Side-chain changes in a minibinder against a MarR family regulator

The target is a DNA-binding transcriptional regulator of the MarR family from Methanofollis, possibly a single domain of the full protein.

Target sequence: MHLSPETPPLGALVSVIHRTHDMIINERMRAFGLSSGQLFTLIHLAHQQGVTQETLARRFHVDKGTTARAVRRLEDTGHIIRTTDPDDRRAVRIFLTKKGEEIIPEIIRIDREWEKDVCAGLTDEEQRAVYTLLQTIARNSITITQENEDARHRNKTP

Starting minibinder, 66 residues: MFEFEYDFDDDAELKAFAKHKAELMGGLTDEQLDEFIDLLRAEAKKNGGKLKVSESTLKAYYEEVK

Predicted structure:
């Protein structure tokens, strides 16, 4: 695949950003025995613990398998635990361990440093605009994905 | 000092969070846990329902009810 000389397709720009973000974050997360796949799960747990795995999957708009792998990795490395709520057996809640809590400042720094580096050369106003525009594009993309899933399930149902 | 700002979807989440934090610090009896939960609810009320605390503040609340 070749990027267009002056105006590459929007999808190509998104793909480059995503792929290089993965490469950078994977390297930074290696010190914790983790990879880029756990970054946003940890950031979410930094401000909301006791959530279920289903809630995480829904909020990140990733399939259940992707969320399960991230949760499994964090559990296996001792950064989280999962606890069944004795007052609601349907609720398997996710919490940071002490080890998990101890790395959160570094996780937040890794995320913020990436943002700072890739936004170099943008004014504060431009950075706010990029954020707003990307939120809209991401919301539209999520909506299209959900509509396609709904249509596929209707067509598959006998 | 790093302050966490914790969000909760409902009171059950806050209670589960409180129990988890208490376990990390040594555990509490049911009565002590109820008091700890009340302290966290009051603290969250100061910040629009979001619990903004440091680990040292959480420990101080734990020691108060222990």
């Amino acid at each position: 695949m070749h990027l267009s000389p002056e105006t590459p397709p929007l999808g190509a720009l998104v793909s480059v950003i995503h792929r290089t973000h993965d490469m950078i974050i994977n390297e930074r997360m290696r010190a914790f025995g983790l990879s880029s796949g756990q970054l946003f799960t940890l950031i979410h747990l930094a401000h909301q613990q006791g959530v279920t795995q289903e809630t995480l999957a829904r909020r990140f708009h990733v399939d259940k398998g992707t969320t399960a792998r991230a949760v499994r990795r964090l559990e296996d490395t001792g950064h989280i635990i999962r606890t069944t709520d004795p007052d609601d057996r349907r609720a398997v809640r996710i919490f940071l361990t002490k080890k998990g809590e101890e790395i959160i400042p570094e996780i937040i720094r890794i995320d913020r440093e990436w943002e700072k580096d890739v936004c170099a050369g943008l004014t504060d106003e431009e950075q706010r605009a990029v954020y707003t525009l990307l939120q809209t594009i991401a919301r539209n993309s999520i909506t299209i994905t959900q509509e396609n899933e709904d249509a596929r399930h209707r067509n598959k149902t006998p | 000092m790093f302050e966490f700002e914790y969000d909760f979807d409902d009171d059950a989440e806050l209670k589960a969070f409180a129990k988890h934090k208490a376990e990390l610090m040594g555990g509490l009896t049911d009565e002590q846990l109820d008091e700890f939960i009340d302290l966290l609810r009051a603290e969250a009320k100061k910040n629009g329902g979001k619990l903004k605390v440091s680990e040292s503040t959480l420990k101080a609340y734990y020691e108060e009810v222990k």

The target's site includes a helix end and loop running from Ala46 to Val51, a strand surface bearing Ile81 and Phe95, and a helix on which the charged Lys98 and Glu101 precede the nonpolar Ile104, Pro105 and Ile108. All structures and binding outcomes here are computed predictions, not measurements. Each variant is made from the baseline, the best design so far, and compared with it.

1. The first variant combines F2M, D9Q and H20E. In the starting binder, Phe2 rests on target Pro105 and Ile108, while Asp9 hydrogen-bonds to Gln48 and pairs with Arg59. Binder His20 lies against Ile81 and Phe95 and bonds to the Leu96 backbone. Predicted affinity falls sharply, and no reliable binding mode emerges. Losing a salt bridge and placing a carboxylate on a nonpolar surface are both plausible costs.

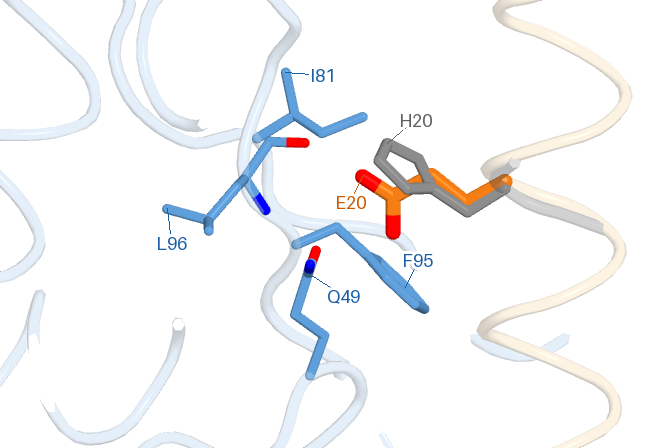
H20E, overlaid on the earlier design's pose, with the old side chain gray, the new one orange, and target Gln49, Ile81, Phe95 and Leu96 blue. The close-ups each come from a single predicted structure, whose polar contacts are dashed; a bond that most other predictions lack is treated as absent in the text.

2. K21A shortens a lysine in the binder's first helix that forms a salt bridge with target Glu101. The result is a large predicted loss, with the binder's placement uncertain. Since the change stands alone, the charge pair probably helps anchor this helix.

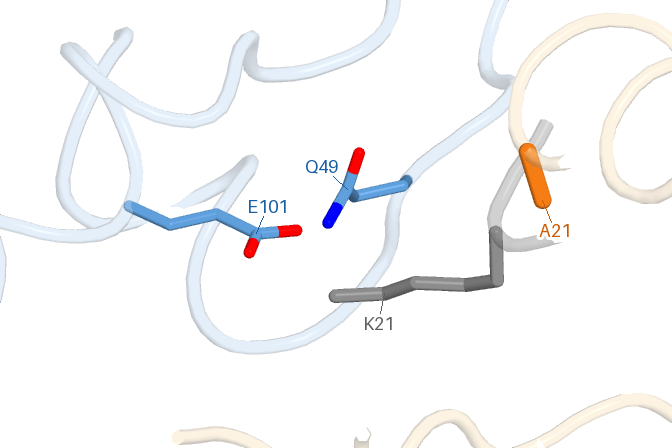
K21A beside target Gln49 and Glu101.

3. E5Q, A16L and E55K come together. Binder Glu5 grazes target His47, Ala16 sits on Phe95, and Glu55 lies near the like-charged Glu101. Computed binding goes down steeply, leaving no dependable pose. Leucine may be too large for the space at Phe95, though its effect cannot be separated from the others.

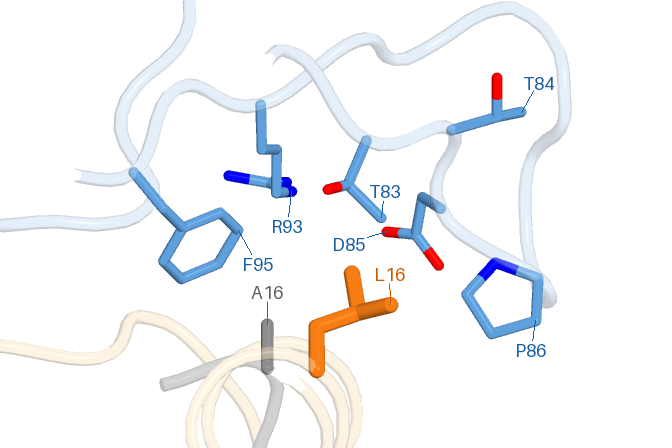
A16L among target Thr83, Thr84, Asp85, Pro86, Arg93 and Phe95.

4. K19V replaces a binder lysine that only brushes target Pro86. The variant is inferior by the score and does not dock convincingly. So faint a contact explains little; valine's poor fit to a helix may contribute.

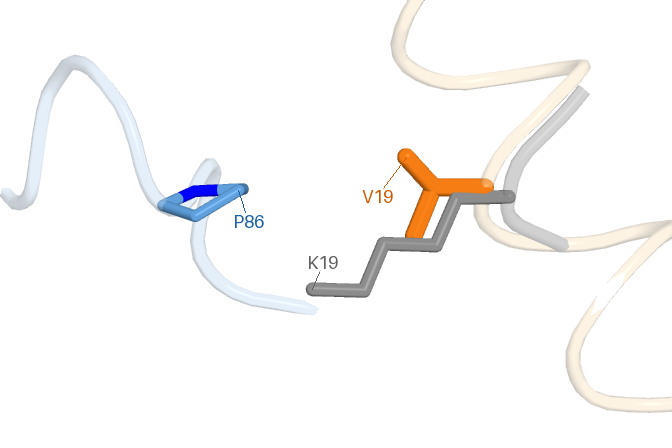
K19V near target Pro86.

5. D7S alters a binder loop residue whose backbone hydrogen-bonds to that of target His47. Predicted affinity rises, and the change enters the baseline. Ser7 keeps the bond, while binder Phe2 loses contact with Ile108 and Phe4 with Ile104. These contacts do not explain the gain, but a small neutral side chain may suit the loop better than a charged one.

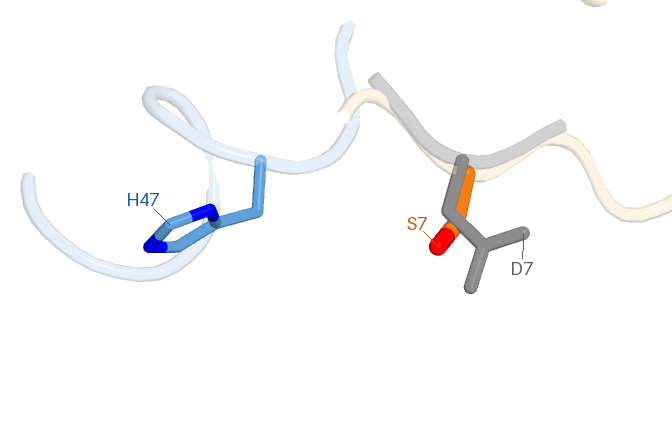
D7S next to target His47.

6. M1E puts an acid at the binder's amino terminus, where methionine has no lasting contact with the target. Computed binding goes up, and Glu1 is carried forward. It finds no steady partner either, but binder Phe2 and Phe4 now both lie against Ile104, while Glu13 loses contact with target Val51. The benefit may be indirect, through better seating of the aromatic rings.

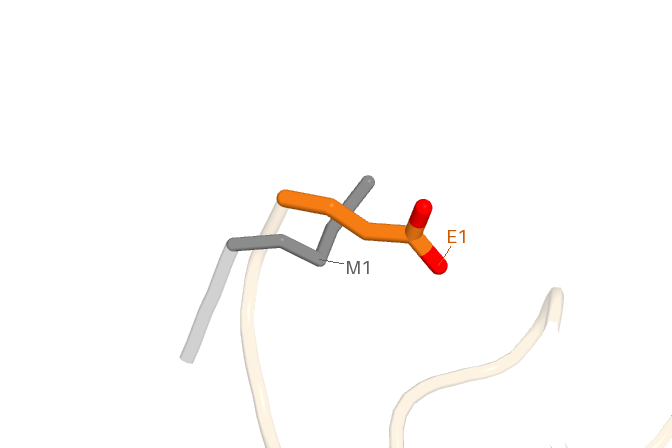
M1E, with no target residue close enough to be drawn.

7. This variant carries F2Y, E13D and E55Q. In the baseline, Phe2 covers target Ile104, Pro105 and Ile108, Glu13 bonds to Gln48 and rests on Gly50, and Glu55 is near Glu101. Together the changes give a predicted loss. Tyr2 leaves Ile104, Asp13 trades its partners for a salt bridge with Arg93, and Gln55 scarcely reaches Glu101. Binder Ala16 also meets Arg93. The shorter acid's new pairing may not make up for its lost hold on the target loop.

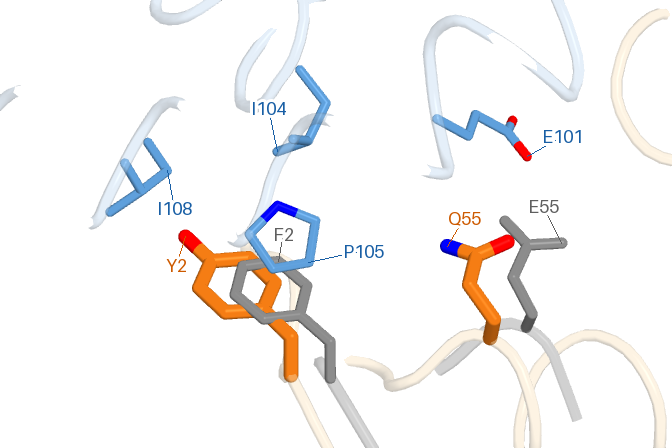
F2Y and E55Q with target Glu101, Ile104, Pro105 and Ile108.

8. F2M, E5W and Y6E alter the binder's opening segment. Phe2 lies on the target's nonpolar helix patch, Glu5 makes a backbone hydrogen bond to His47, and Tyr6 leans on Ala46 and Gln49. Predicted affinity falls far, and the complex is poorly defined. Removing two aromatic rings plausibly strips away useful packing, although the added tryptophan could also interfere.

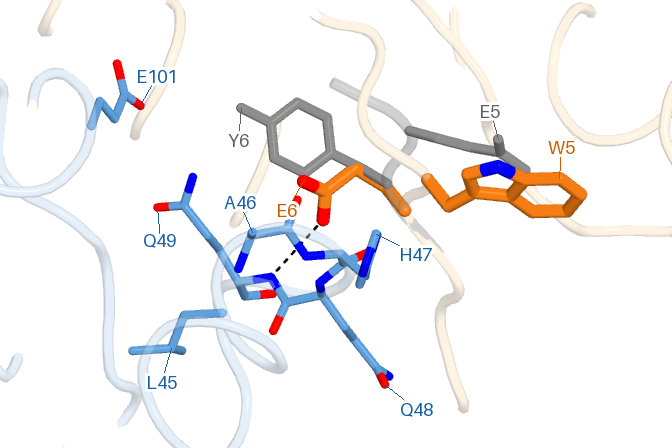
Y6E and E5W with target Leu45 through Gln49 and Glu101.

9. F8N and E55R replace binder Phe8, in marginal contact with target Gln48 and Gln49, and Glu55, near Glu101. The variant is much inferior by the score and has no settled position. Arginine might be expected to pair with Glu101, but target Lys98 is nearby too, and Phe8 may support the binder's own fold. The contacts leave the cause open.

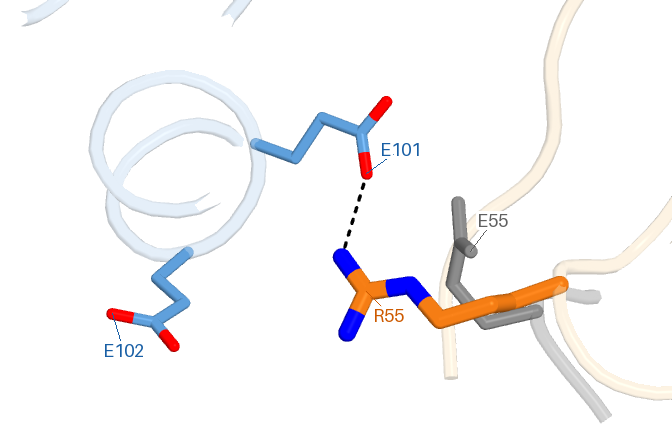
E55R near target Glu101 and Glu102.

10. S7K lengthens the binder residue that bonds backbone to backbone with target His47. Computed binding goes down. Lys7 retains the bond and adds packing against Gln48, while binder Glu13 loses its contact with Gly50. A positive charge near target Arg59 may be unwelcome, or the loop may simply prefer a small residue.

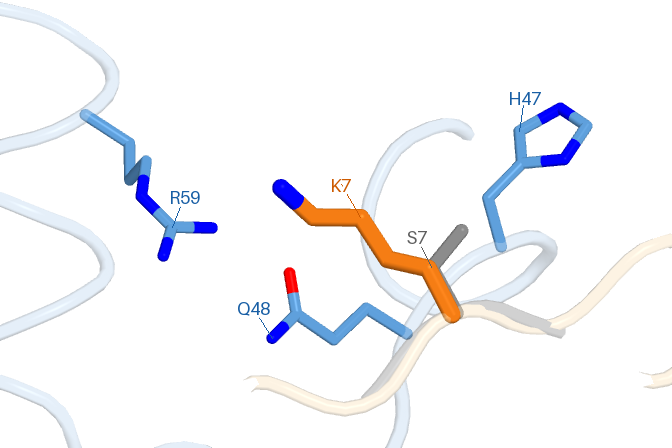
S7K with target His47, Gln48 and Arg59.

11. Y6S, F8S and A16W redistribute the binder's aromatic bulk. Tyr6 contacts target Ala46 and Gln49, Phe8 skims Gln48 and Gln49, and Ala16 meets Phe95. A large predicted loss follows, without a trustworthy pose. The serines may leave gaps while tryptophan crowds the strand surface.

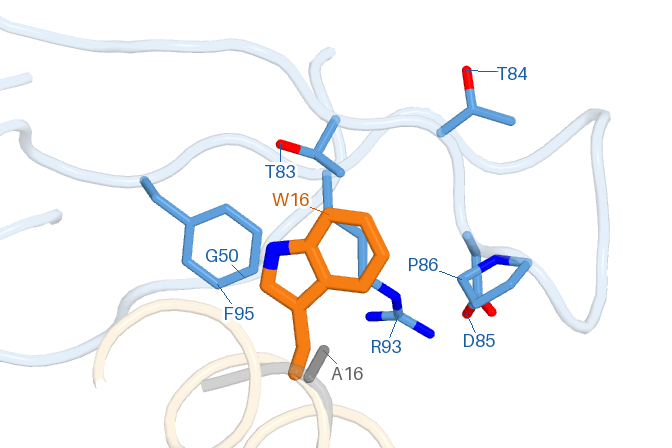
A16W, overlaid on the earlier design's pose, with target residues including Pro86, Arg93 and Phe95.

12. K21D reverses the charge of the binder lysine paired with target Glu101. Predicted affinity falls steeply, and the binder cannot be placed with confidence. Aspartate would be expected to repel Glu101, but neutral alanine also fares badly, which suggests that the lysine itself is needed.

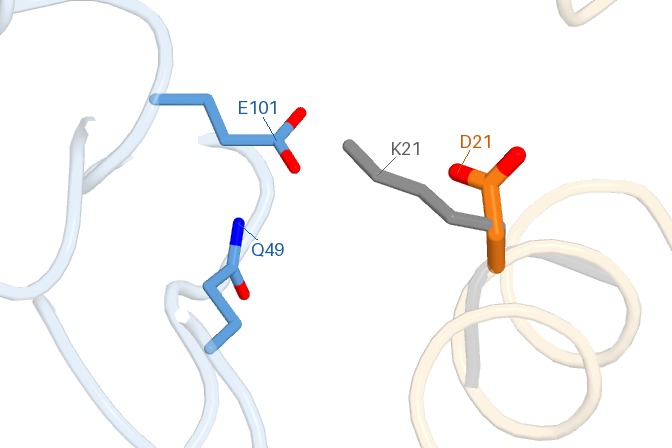
K21D, overlaid on the earlier design's pose, with target Gln49 and Glu101.

13. F17Y and H20F change neighboring turns of the binder's first helix. Phe17 lies against target Gln49, and His20 contacts Ile81, Phe95 and the Leu96 backbone. The pair brings a predicted gain and joins the baseline. Tyr17 and Phe20 keep the packing, though the bond to Leu96 is gone. Binder Phe4 now reaches Glu101 and Glu55 pairs with Lys98, while Glu5 loses its bond to His47 and Ala16 leaves Phe95. Tyrosine may suit the polar loop, or phenylalanine the nonpolar strands; neither is tested alone.

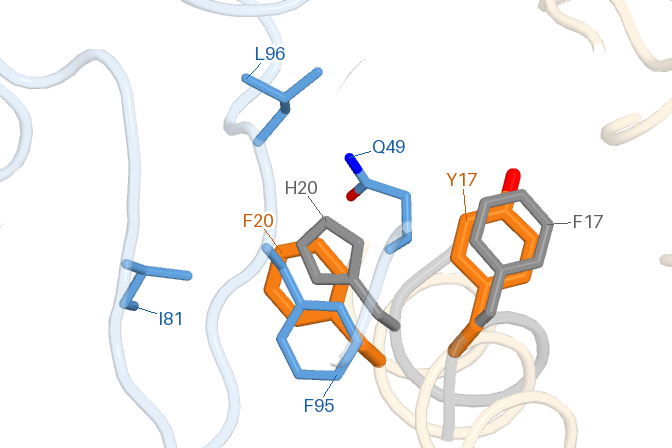
H20F and F17Y with target Gln49, Ile81, Phe95 and Leu96.

14. F2Y and E13Q replace binder Phe2, on target Ile104, Pro105 and Ile108, and Glu13, which contacts Gln48 and Gly50. Computed binding is about level, so the baseline stands. Tyr2 covers the same patch, Gln13 stays on Gly50 and bonds to the Gln49 backbone, and binder Ser7 gains a backbone bond to Gln48. Both changes may be neutral, or their effects may cancel.

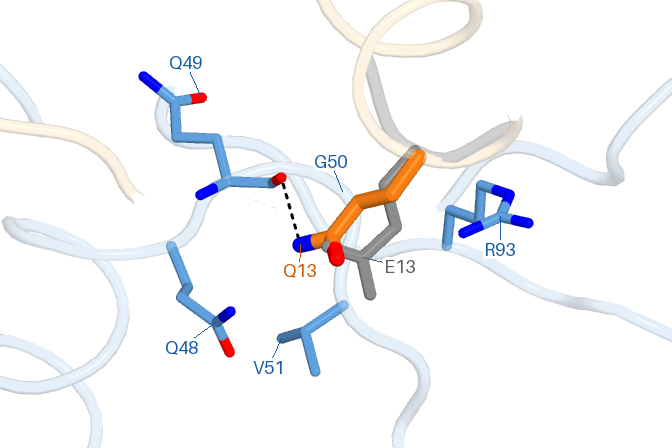
E13Q with target Gln48 through Val51 and Arg93.

15. E13V, Y17F and E55D act on binder Glu13 at target Gln48 and Gly50, Tyr17 at Gln49, and Glu55 in its salt bridge with Lys98. By the score this variant is far inferior, and its docking is unresolved. Valine's side chain cannot hydrogen-bond, phenylalanine lacks the hydroxyl, and aspartate has less reach; any of these could matter.

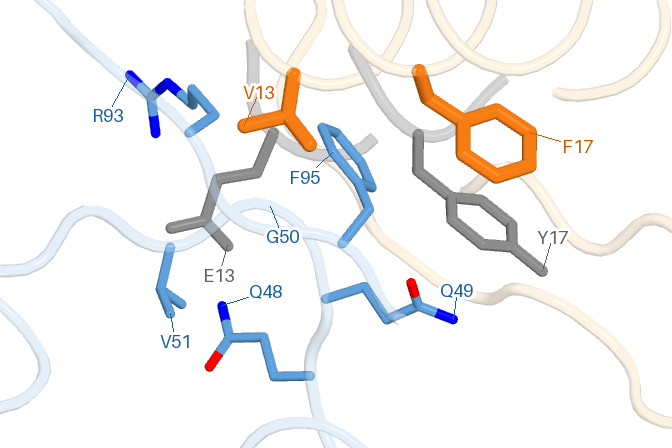
E13V and Y17F with target Gln48 through Val51, Arg93 and Phe95.

16. E13Q is combined with F20H and L24M. Binder Glu13 contacts target Gln48 and Gly50, Phe20 rests on Ile81 and Phe95, and Leu24 has no regular partner on the target. Predicted affinity rises, making this the baseline. Gln13 bonds to the Gln49 backbone and stays on Gly50, His20 keeps the packing and recovers the Leu96 bond, and Met24 lies against Lys98. Binder Glu5 and Ser7 gain backbone bonds to His47 and Gln48, respectively, and Ala16 returns to Phe95. The added hydrogen bonds and methionine's reach plausibly both help, but no single change can be credited.

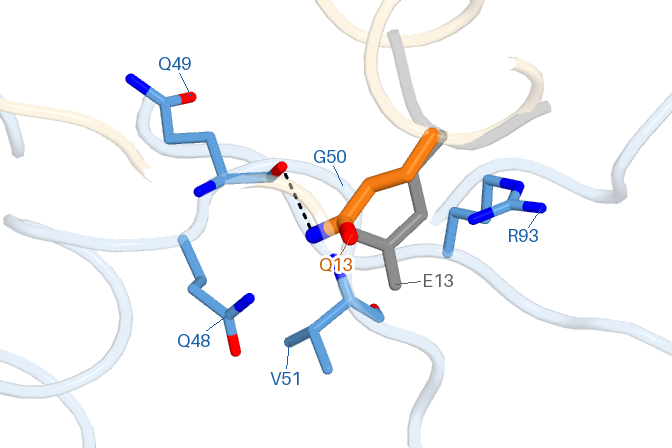
E13Q beside target Gln48, Gln49, Gly50, Val51 and Arg93.

Variant 16 is the best design overall, carrying M1E, D7S, E13Q, F17Y and L24M. Its predicted binding is far better than that of the start, and its interface is modelled with confidence.

Final sequence: EFEFEYSFDDDAQLKAYAKHKAEMMGGLTDEQLDEFIDLLRAEAKKNGGKLKVSESTLKAYYEEVK

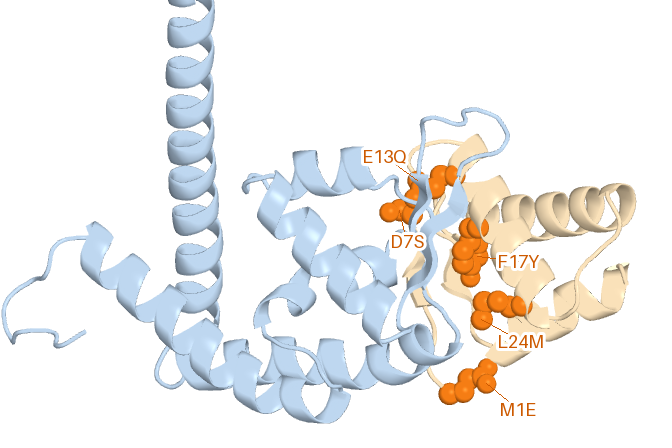
The final complex, with the target pale blue, the binder pale orange, and side chains that differ from the start as orange spheres.

Against this target, the predictions favor aromatic binder residues at positions 2, 4 and 6, covering the surface from Ile104, Pro105 and Ile108 across to Ala46 and Gln49. Along the target loop they favor a small neutral serine at 7, bonding through its backbone, with Asp9 facing Arg59, a long polar side chain at 13, and tyrosine at 17. A ring at 20 suits Ile81 and Phe95, and histidine there also bonds to Leu96. The clearest single preference is for lysine at 21, opposite Glu101. In the best design Met24 and Glu55 engage target Lys98, and Glu1 appears to help indirectly.

The predictions disfavor alanine or aspartate at 21, valine at 19, and aspartate or lysine at 7. On the weaker evidence of combined changes, they also argue against bulk at 16, an acid at 20, short side chains at 13, replacing Glu55, and removing the rings at 2, 6 or 8.